# Designing a minibinder for spermine/spermidine acetyltransferase

The target is spermine/spermidine acetyltransferase from Oscillospiraceae.

Target sequence: MDREIALRPVDEHNRAQVLALRVEKSQQSFIETTARCLQEAAELALWRPLAVCAGETVVGFCMYGLWEKEGPGGRLWMDRLLIDQRYQGRGYGRAALRAVLRRMADEYPRHRHIYLSLYRDNTAATALYQSLGFVFTGERDHKGEFLMRIDRAKVLAL

Starting binder sequence: MKELKYTDEEREELKKKIKEQFPGYEPVELYRLVDDDGNEMPPFAVIKNPKTGEEDVADIELN

Backbone model:
């Protein structure tokens, strides 16, 4: 059973809470993902930054977009998904992933695949993504991360 | 969480600490939050790398 969550656009009312999200202790001097993600979304309208909310509490962040420059019709990316360290291990990651995939499938009905990337040694994320139907494509991105994708038909069946 | 205001004096002190802790970076936004239990979180900033223009979050260490 998935935890109840809502995806809300990042705006003036939740921006500070999104910027306050923290992961790994090794990254406490910089939390590059949310500030950088919000800057990228301000520069490129294709990005959709969202707060992951449990009730009134911002527990995570996700961002997706259609990168039109990647082949015919572009490639649809789930670019970021993170849950604050205080809320990890409670099913919020799975719930957020299911919700954002459905949102992406609804927003982009002509795109047959949704892509993401991750480091190979991130075994927990790999297991989660595979459990929802993501498969490795055999590709790597420019940072050396491995690509996975899920079919839209699989997303709609979730 | 609830955002608290900084006085002008507090803001300038935090900017000084950011410049000390992150030499060469420009502080763009400063944040002070209190969690739902009333505990103040460590202050943090959005900082900007002037060479690349890229923004990051930086936690500010207070003594």
């Amino acid at each position: 059973m998935d935890r109840e969550i809502a995806l809300r656009p990042v705006d003036e009312h939740n921006r500070a809470q999104v910027l306050a999200l923290r992961v790994e202790k090794s990254q406490q001097s910089f939390i590059e993902t949310t500030a950088r993600c919000l800057q990228e979304a301000a520069e490129l309208a294709l990005w959709r930054p969202l707060a992951v909310c449990a009730g009134e509490t911002v527990v995570g962040f996700c961002m997706y977009g259609l990168w039109e420059k990647e082949g015919p019709g572009g490639r649809l990316w789930m670019d970021r998904l993170l849950i604050d360290q205080r809320y990890q291990g409670r099913g919020y990651g799975r719930a957020a992933l299911r919700a954002v995939l459905r949102r992406m499938a609804d927003e982009y009905p002509r795109h047959r695949h949704i892509y993401l990337s991750l480091y190979r040694d991130n075994t927990a994320a790999t297991a989660l993504y595979q459990s929802l139907g993501f498969v490795f494509t055999g590709e790597r991105d420019h940072k050396g991360e491995f690509l996975m994708r899920i079919d839209r038909a699989k997303v709609l069946a979730l | 969480m609830k955002e608290l205001k900084y006085t002008d004096e507090e803001r300038e002190e935090l900017k000084k600490k950011i410049k000390e802790q992150f030499p060469g970076y420009e502080p763009v936004e400063l944040y002070r939050l209190v969690d739902d239990d009333g505990n103040e979180m460590p202050p943090f900033a959005v900082i900007k790398n002037p060479k690349t223009g890229e923004e990051d979050v930086a936690d500010i260490e207070l003594n």

All structures and binding outcomes here are computed predictions, with no experiment behind them.

## Step 1: E29W

Q: Is the binder swap E29W likely to make it stickier toward the target?

A: No, likely far less sticky. E29, on the binder's first strand, forms a salt bridge with target R15. Tryptophan is bulky and uncharged, so it cannot replace that pairing, and the model finds no reliable way to dock the variant. The starting design remains the running best.

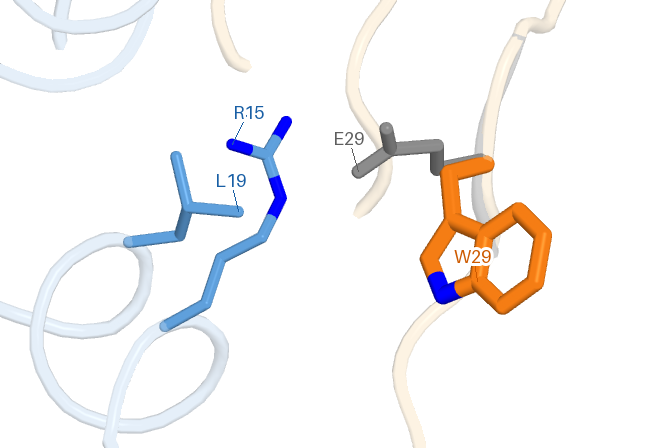
E29W laid onto the earlier pose near target R15 and L19, with the old side chain gray, the new one orange and target residues blue. Throughout, dashed lines are the polar contacts of just the one model drawn; the text counts only contacts that most of the models share.

## Step 2: E54S

Q: If we swap in E54S, is the binder predicted to hold on any differently?

A: Yes, it is predicted to lose much of its hold. E54, on the binder's third strand, lies against target R36 and pairs with its charge. The variant has no dependable pose, perhaps because serine is too short to reach the arginine.

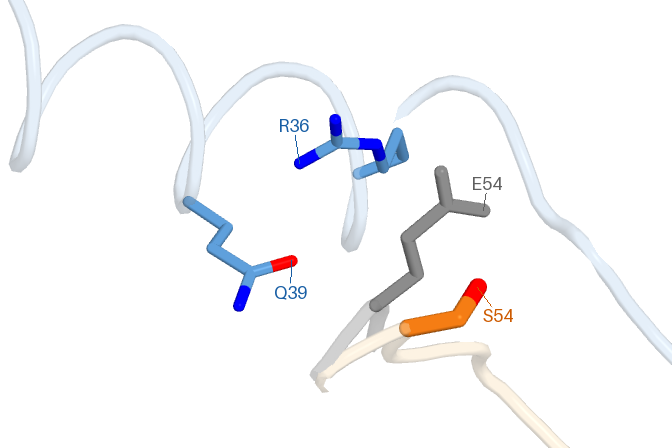
E54S laid onto the earlier pose, with target R36 and Q39.

## Step 3: D56M/D59A

Q: Is D56M/D59A expected to bind less well than the running best?

A: Yes, far less well, with no trustworthy placement. On the third strand, binder D56 only grazes target A35, while binder D59 forms a salt bridge with target R22. Losing that bridge is a plausible cause, but the swaps come together.

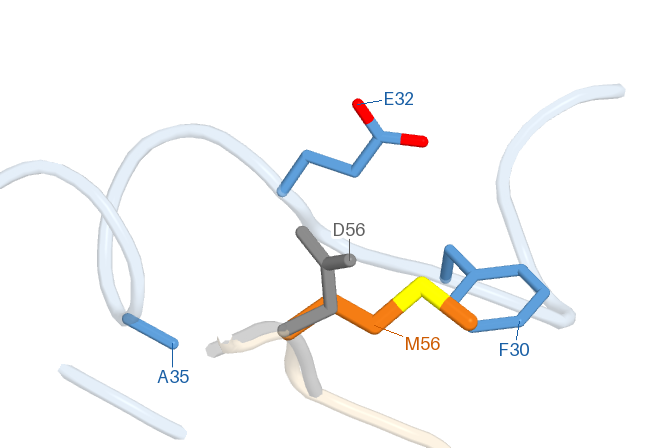
D56M laid onto the earlier pose, with target F30, E32 and A35.

## Step 4: M1Y/F22K/E29T/V57A

Q: Is M1Y/F22K/E29T/V57A likely to make the binder stickier?

A: No, likely less sticky. Binder Y1 still rests on target Q17 but trades M1's backbone hydrogen bond there for a hydrogen bond to target R86. Binder position 22 stays out of contact. Binder T29 loses the bridge to target R15, and binder A57 merely brushes target A35 and its neighbors, where valine sits snugly. Either loss could contribute.

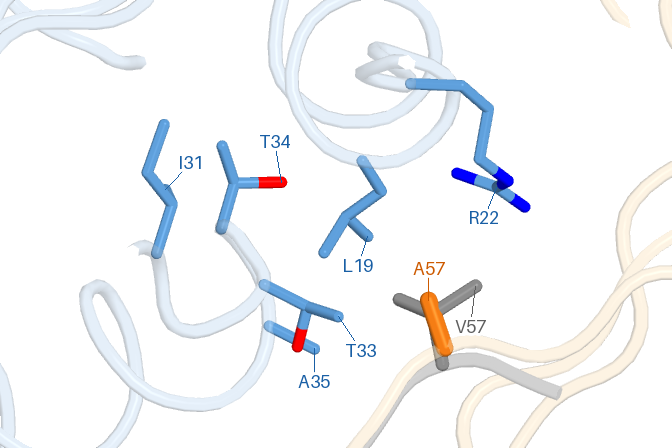
V57A with target L19, R22, T33 and A35.

## Step 5: M41L/V46I/A58I/D59E

Q: With M41L/V46I/A58I/D59E, does the modelled hold change?

A: Yes, it weakens greatly, and the docking becomes uncertain. Binder M41 and A58 have no lasting target contact, but V46 presses on target L19 and D59 pairs with target R22. Even conservative lengthening might upset those fits, though no single swap can be blamed.

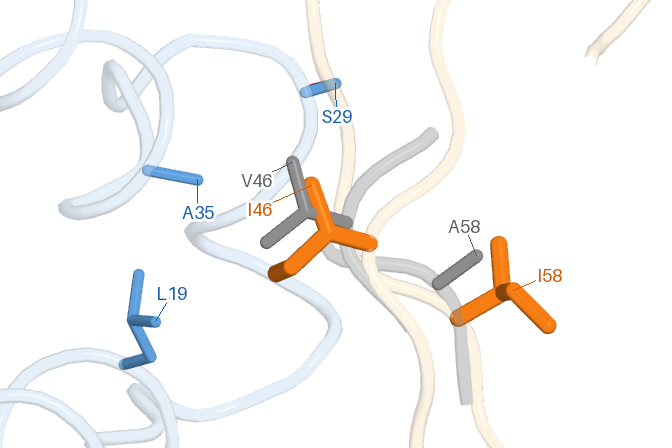
V46I/A58I with target L19, S29 and A35.

## Step 6: E54F/D59L

Q: Is E54F/D59L predicted to bind less well than the running best?

A: Yes, far less well. Two third-strand acids become hydrophobic, removing the salt bridges to target R36 and R22 together. No convincing complex emerges to show which swap matters more.

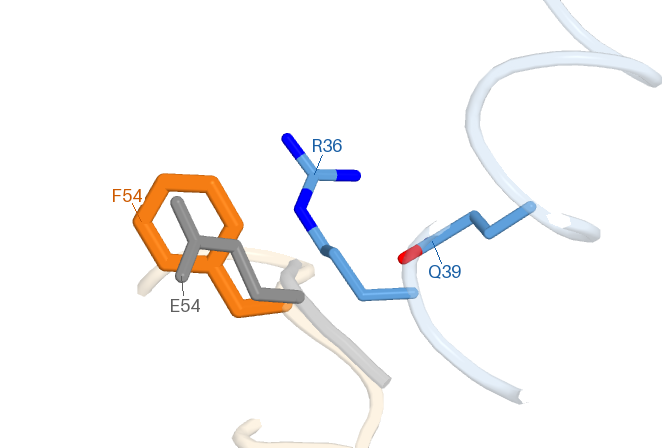
E54F laid onto the earlier pose, with target R36 and Q39.

## Step 7: I47Y

Q: Is I47Y likely to make the binder stickier?

A: No, likely far less sticky, with no settled pose. Binder I47, on the second strand, has no regular target contact, so the contacts do not explain this. A large ring might disturb the binder's own packing.

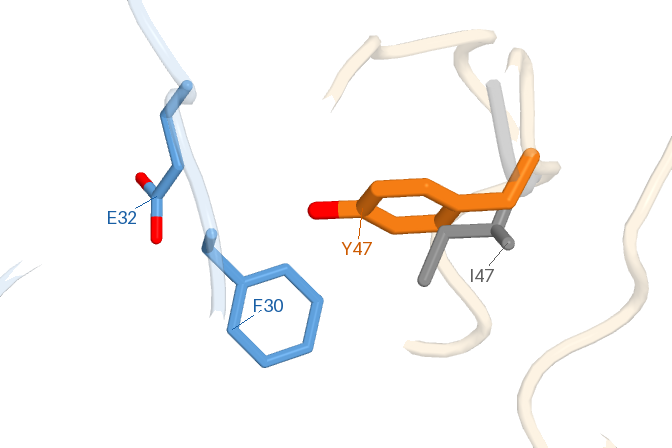
I47Y laid onto the earlier pose, with target F30 and E32.

## Step 8: V57K

Q: If we swap in V57K, does the predicted hold change?

A: Yes, much of it is lost, and the variant cannot be placed reliably. Binder V57 sits against the small, nonpolar target A35. Lysine brings length and charge to a spot that seems to suit compact hydrophobic groups.

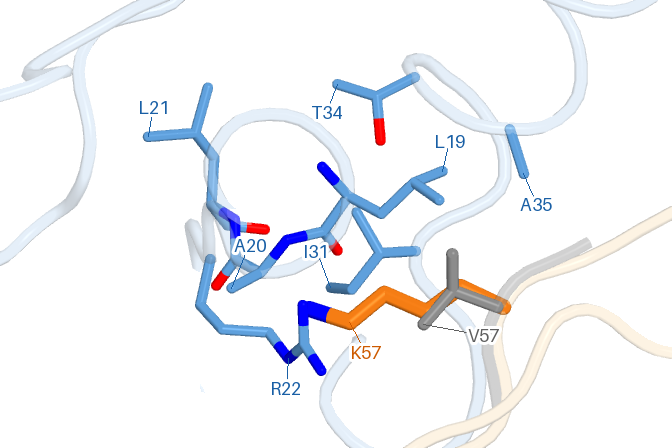
V57K laid onto the earlier pose, with target L19, R22 and A35.

## Step 9: E3K/F44E

Q: Is E3K/F44E expected to bind less well than the running best?

A: Yes, far less well, without a credible pose. Binder E3 only skims target A16, whereas binder F44 covers target L19 and A20. Putting a charge on that greasy patch is the likelier problem, though neither swap is tested alone.

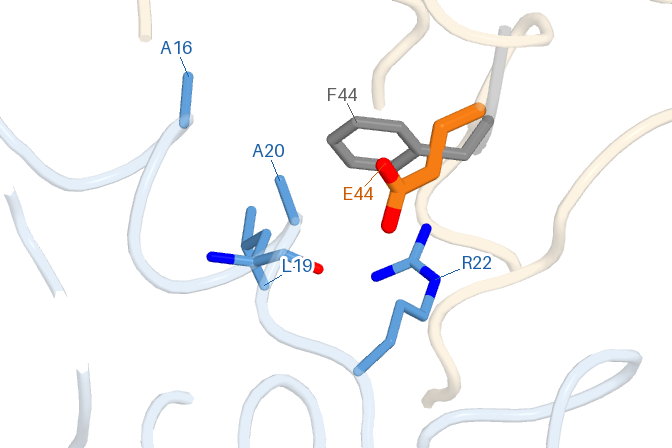
F44E laid onto the earlier pose, with target A16, L19, A20 and R22.

## Step 10: I18V/G53L

Q: Is I18V/G53L likely to make the binder stickier?

A: Yes, likely stickier, and it becomes the running best. Position 18, in the binder's helix, stays off the interface. Binder L53 keeps glycine's backbone hydrogen bond to target Q39, while binder M1 stops packing against target Q17. The contacts do not explain the gain; replacing a flexible glycine may steady the third strand.

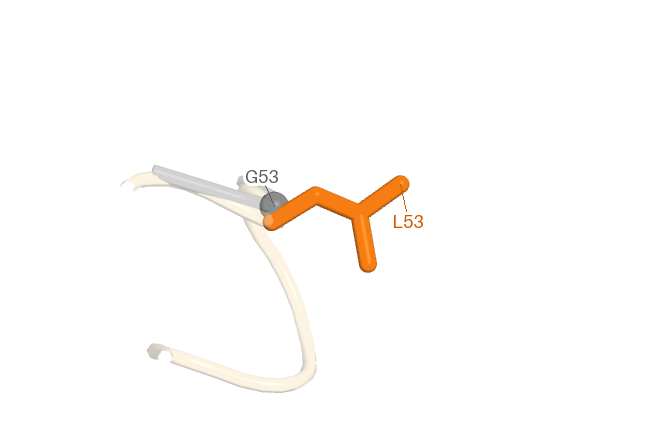
G53L, with no target residue close enough to draw.

## Step 11: E55L

Q: If we swap in E55L, is the binder predicted to hold on any differently?

A: Yes, it loses some hold. Binder L55 touches target Q39 and E40 but lacks E55's backbone hydrogen bond to Q39, and the pose shifts. Target R15 loses binder E29 and Y31 as partners and pairs with binder E3 instead. Binder M1 exchanges its bond to target Q17 for contact with target A16 and A20. The rearrangement seems to cost more than it returns.

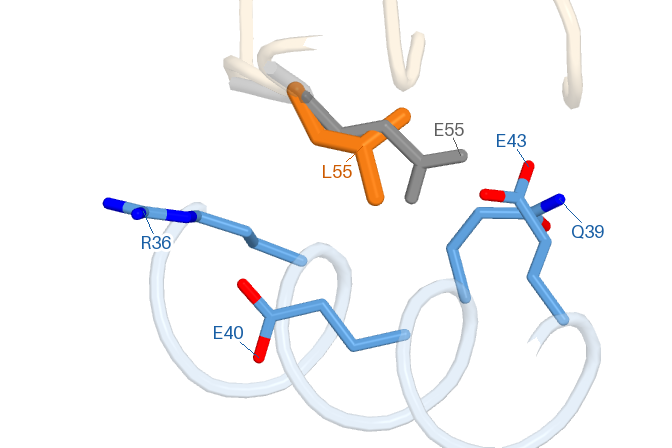
E55L with the old binder laid onto the new pose, near target R36, Q39, E40 and E43.

## Step 12: E54M

Q: Is E54M predicted to bind less well than the running best?

A: Yes, less well. Binder M54 still lies against target R36 but cannot form the salt bridge, and binder M1 regains its packing on target Q17. The drop is milder than with serine, suggesting that a long side chain has value here apart from charge.

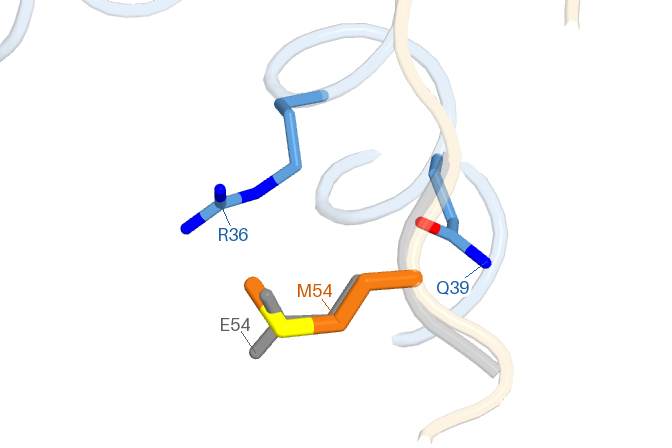
E54M with target R36 and Q39.

## Step 13: V28L/V57I

Q: Is V28L/V57I likely to make the binder stickier?

A: No, likely about the same, so neither swap is kept. Binder position 28 stays away from the target. Binder I57 extends valine's contact with target A35 to L19 and T33, so the extra carbon fits, without a clear gain in this pairing.

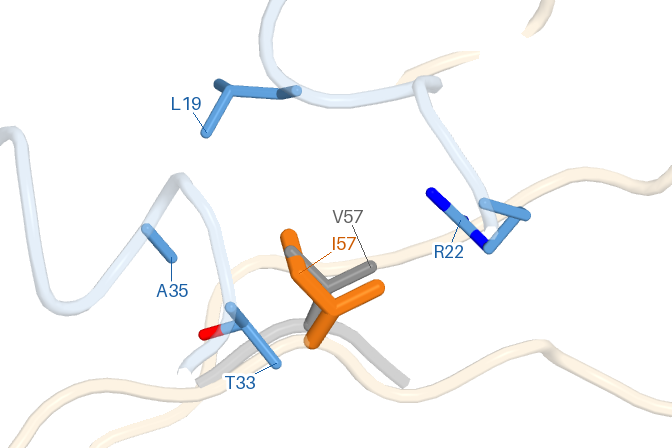
V57I with target L19, R22, T33 and A35.

## Step 14: V57W

Q: With V57W, does the modelled hold change?

A: Yes, it falls sharply, leaving no dependable pose. The space beside target A35 accepts valine or isoleucine but is probably too tight for tryptophan's double ring.

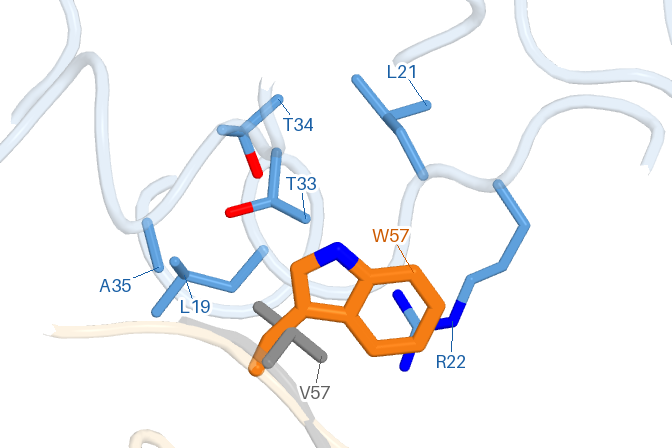
V57W laid onto the earlier pose, with target L19, R22, T33 and A35.

## Step 15: M41Y/E54D/V57T/D59R

Q: Is M41Y/E54D/V57T/D59R expected to bind less well than the running best?

A: Yes, far less well, and its placement is uncertain. Binder M41 only brushes target R86. The other swaps shorten the acid facing target R36, put a hydroxyl by target A35, and replace target R22's acidic partner with a like charge. Any could contribute.

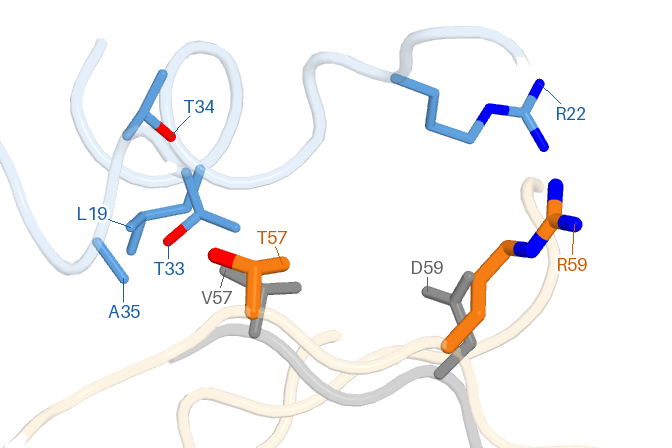
V57T/D59R with target L19, R22, T33 and A35.

## Step 16: Y6I

Q: Is Y6I likely to make the binder stickier?

A: Yes, likely stickier, and Y6I joins the running best. Neither residue at this binder loop position makes a lasting target contact. Binder M1 again packs against target Q17, but that also happens with E54M, so it hardly explains the gain. The effect is presumably indirect.

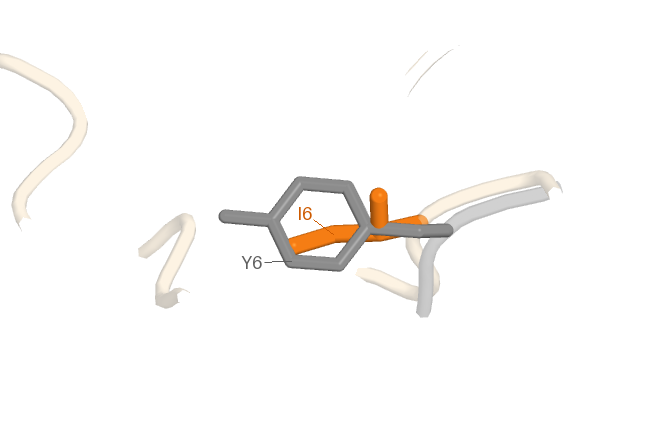
Y6I, with no target residue close enough to draw.

## Step 17: F22Q/E54R/E55L/V57I

Q: If we swap in F22Q/E54R/E55L/V57I, does the predicted hold change?

A: Yes, it holds on better, and all four swaps carry forward. Binder Q22 stays out of contact. Binder R54 lies against target R36, with like charges replacing the salt bridge. Binder L55 now keeps the backbone hydrogen bond to target Q39 and packs on target A35 as well as Q39, while binder I57 spans target L19, T33 and A35. Binder M1 and D56 lose their packing on target Q17 and T33, respectively.

Broader nonpolar contact may outweigh the repulsion. Yet E55L alone lowers predicted binding, and V57I with V28L changes little, so the credit belongs to the combination.

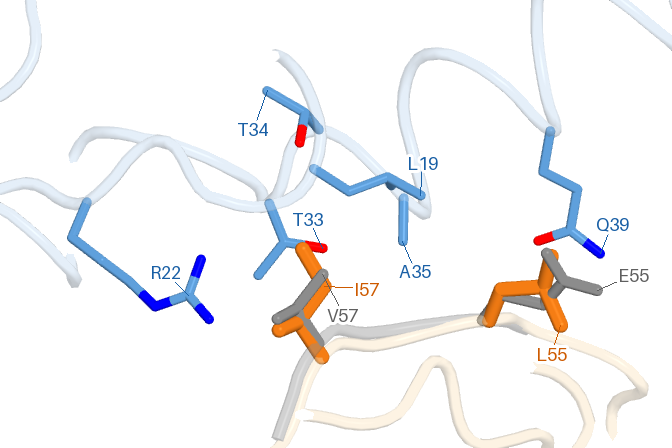
E55L/V57I with target L19, T33, A35 and Q39.

## Step 18: Y31E

Q: Is Y31E predicted to bind less well than the running best?

A: Yes, far less well. Binder Y31, on the first strand, covers target A16 and L19, whereas glutamate keeps only A16. Binder V46 also loses target A35, and binder M1's added contact with target Q17 and A20 does not compensate. This nonpolar surface appears to suit a ring better than a charge.

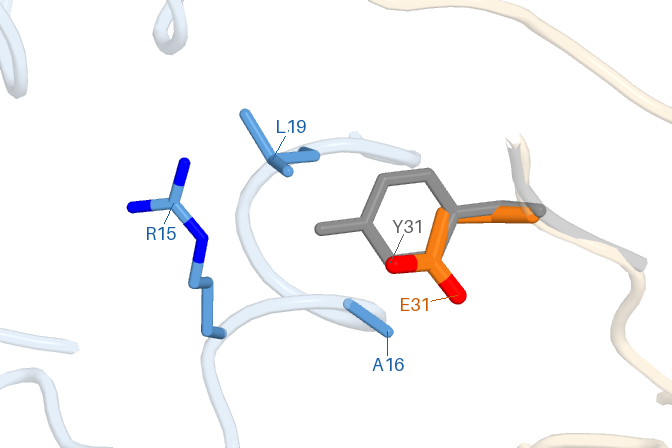
Y31E with target R15, A16 and L19.

## Step 19: E10Q

Q: Is E10Q likely to make the binder stickier?

A: No, likely about the same, so it is not kept. Neither side chain at this position in the binder's helix engages the target, which fits the small effect of removing its charge.

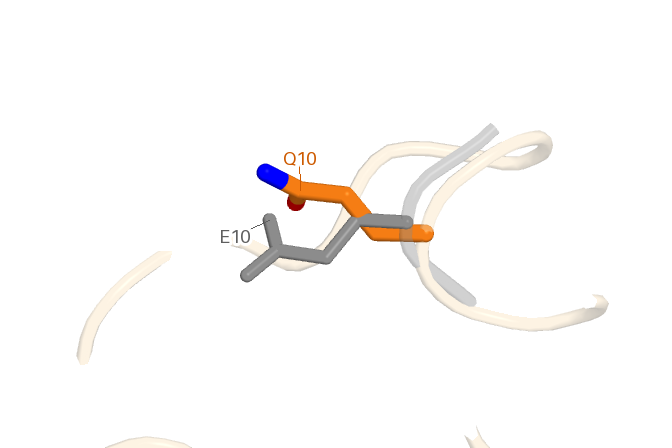
E10Q, with no target residue close enough to draw.

## What this target wants

The best design comes from step 17 and carries Y6I/I18V/F22Q/G53L/E54R/E55L/V57I. It is predicted to bind far better than the start, with a confidently modelled interface.

Final binder sequence: MKELKITDEEREELKKKVKEQQPGYEPVELYRLVDDDGNEMPPFAVIKNPKTLRLDIADIELN

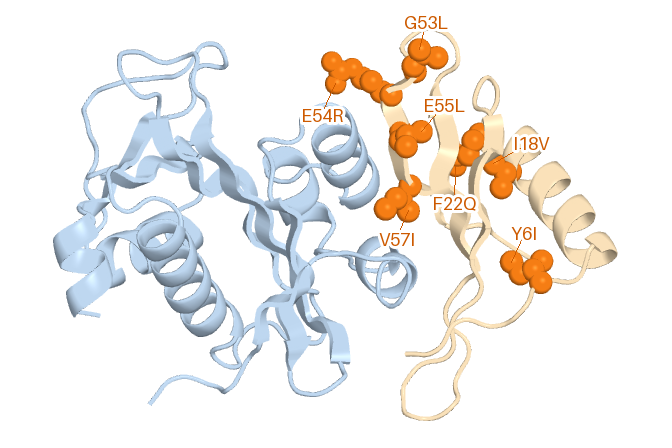
The final complex, with the target pale blue, the binder pale orange and side chains that differ from the start as orange spheres.

The predictions favor nonpolar cover for the target's helical A16, L19, A20 and A35. The binder supplies it with rings at Y31 and F44 and aliphatic side chains at L33, V46, L55 and I57. Binder position 57 is best served by valine or isoleucine, while leucine at 55 is favored only alongside other swaps.

Around that patch, the predictions favor keeping binder E29 and D59 acidic, opposite target R15 and R22, although D59 is never changed alone. Backbone hydrogen bonds from binder positions 53 and 55 to target Q39 anchor the third strand. Binder position 54 seems to need a long, flexible side chain against target R36, and in the final combination it need not be acidic.

The predictions argue against charges at binder positions 31, 57 and probably 44, bulky rings at 29, 47 and 57, and a short side chain at 54.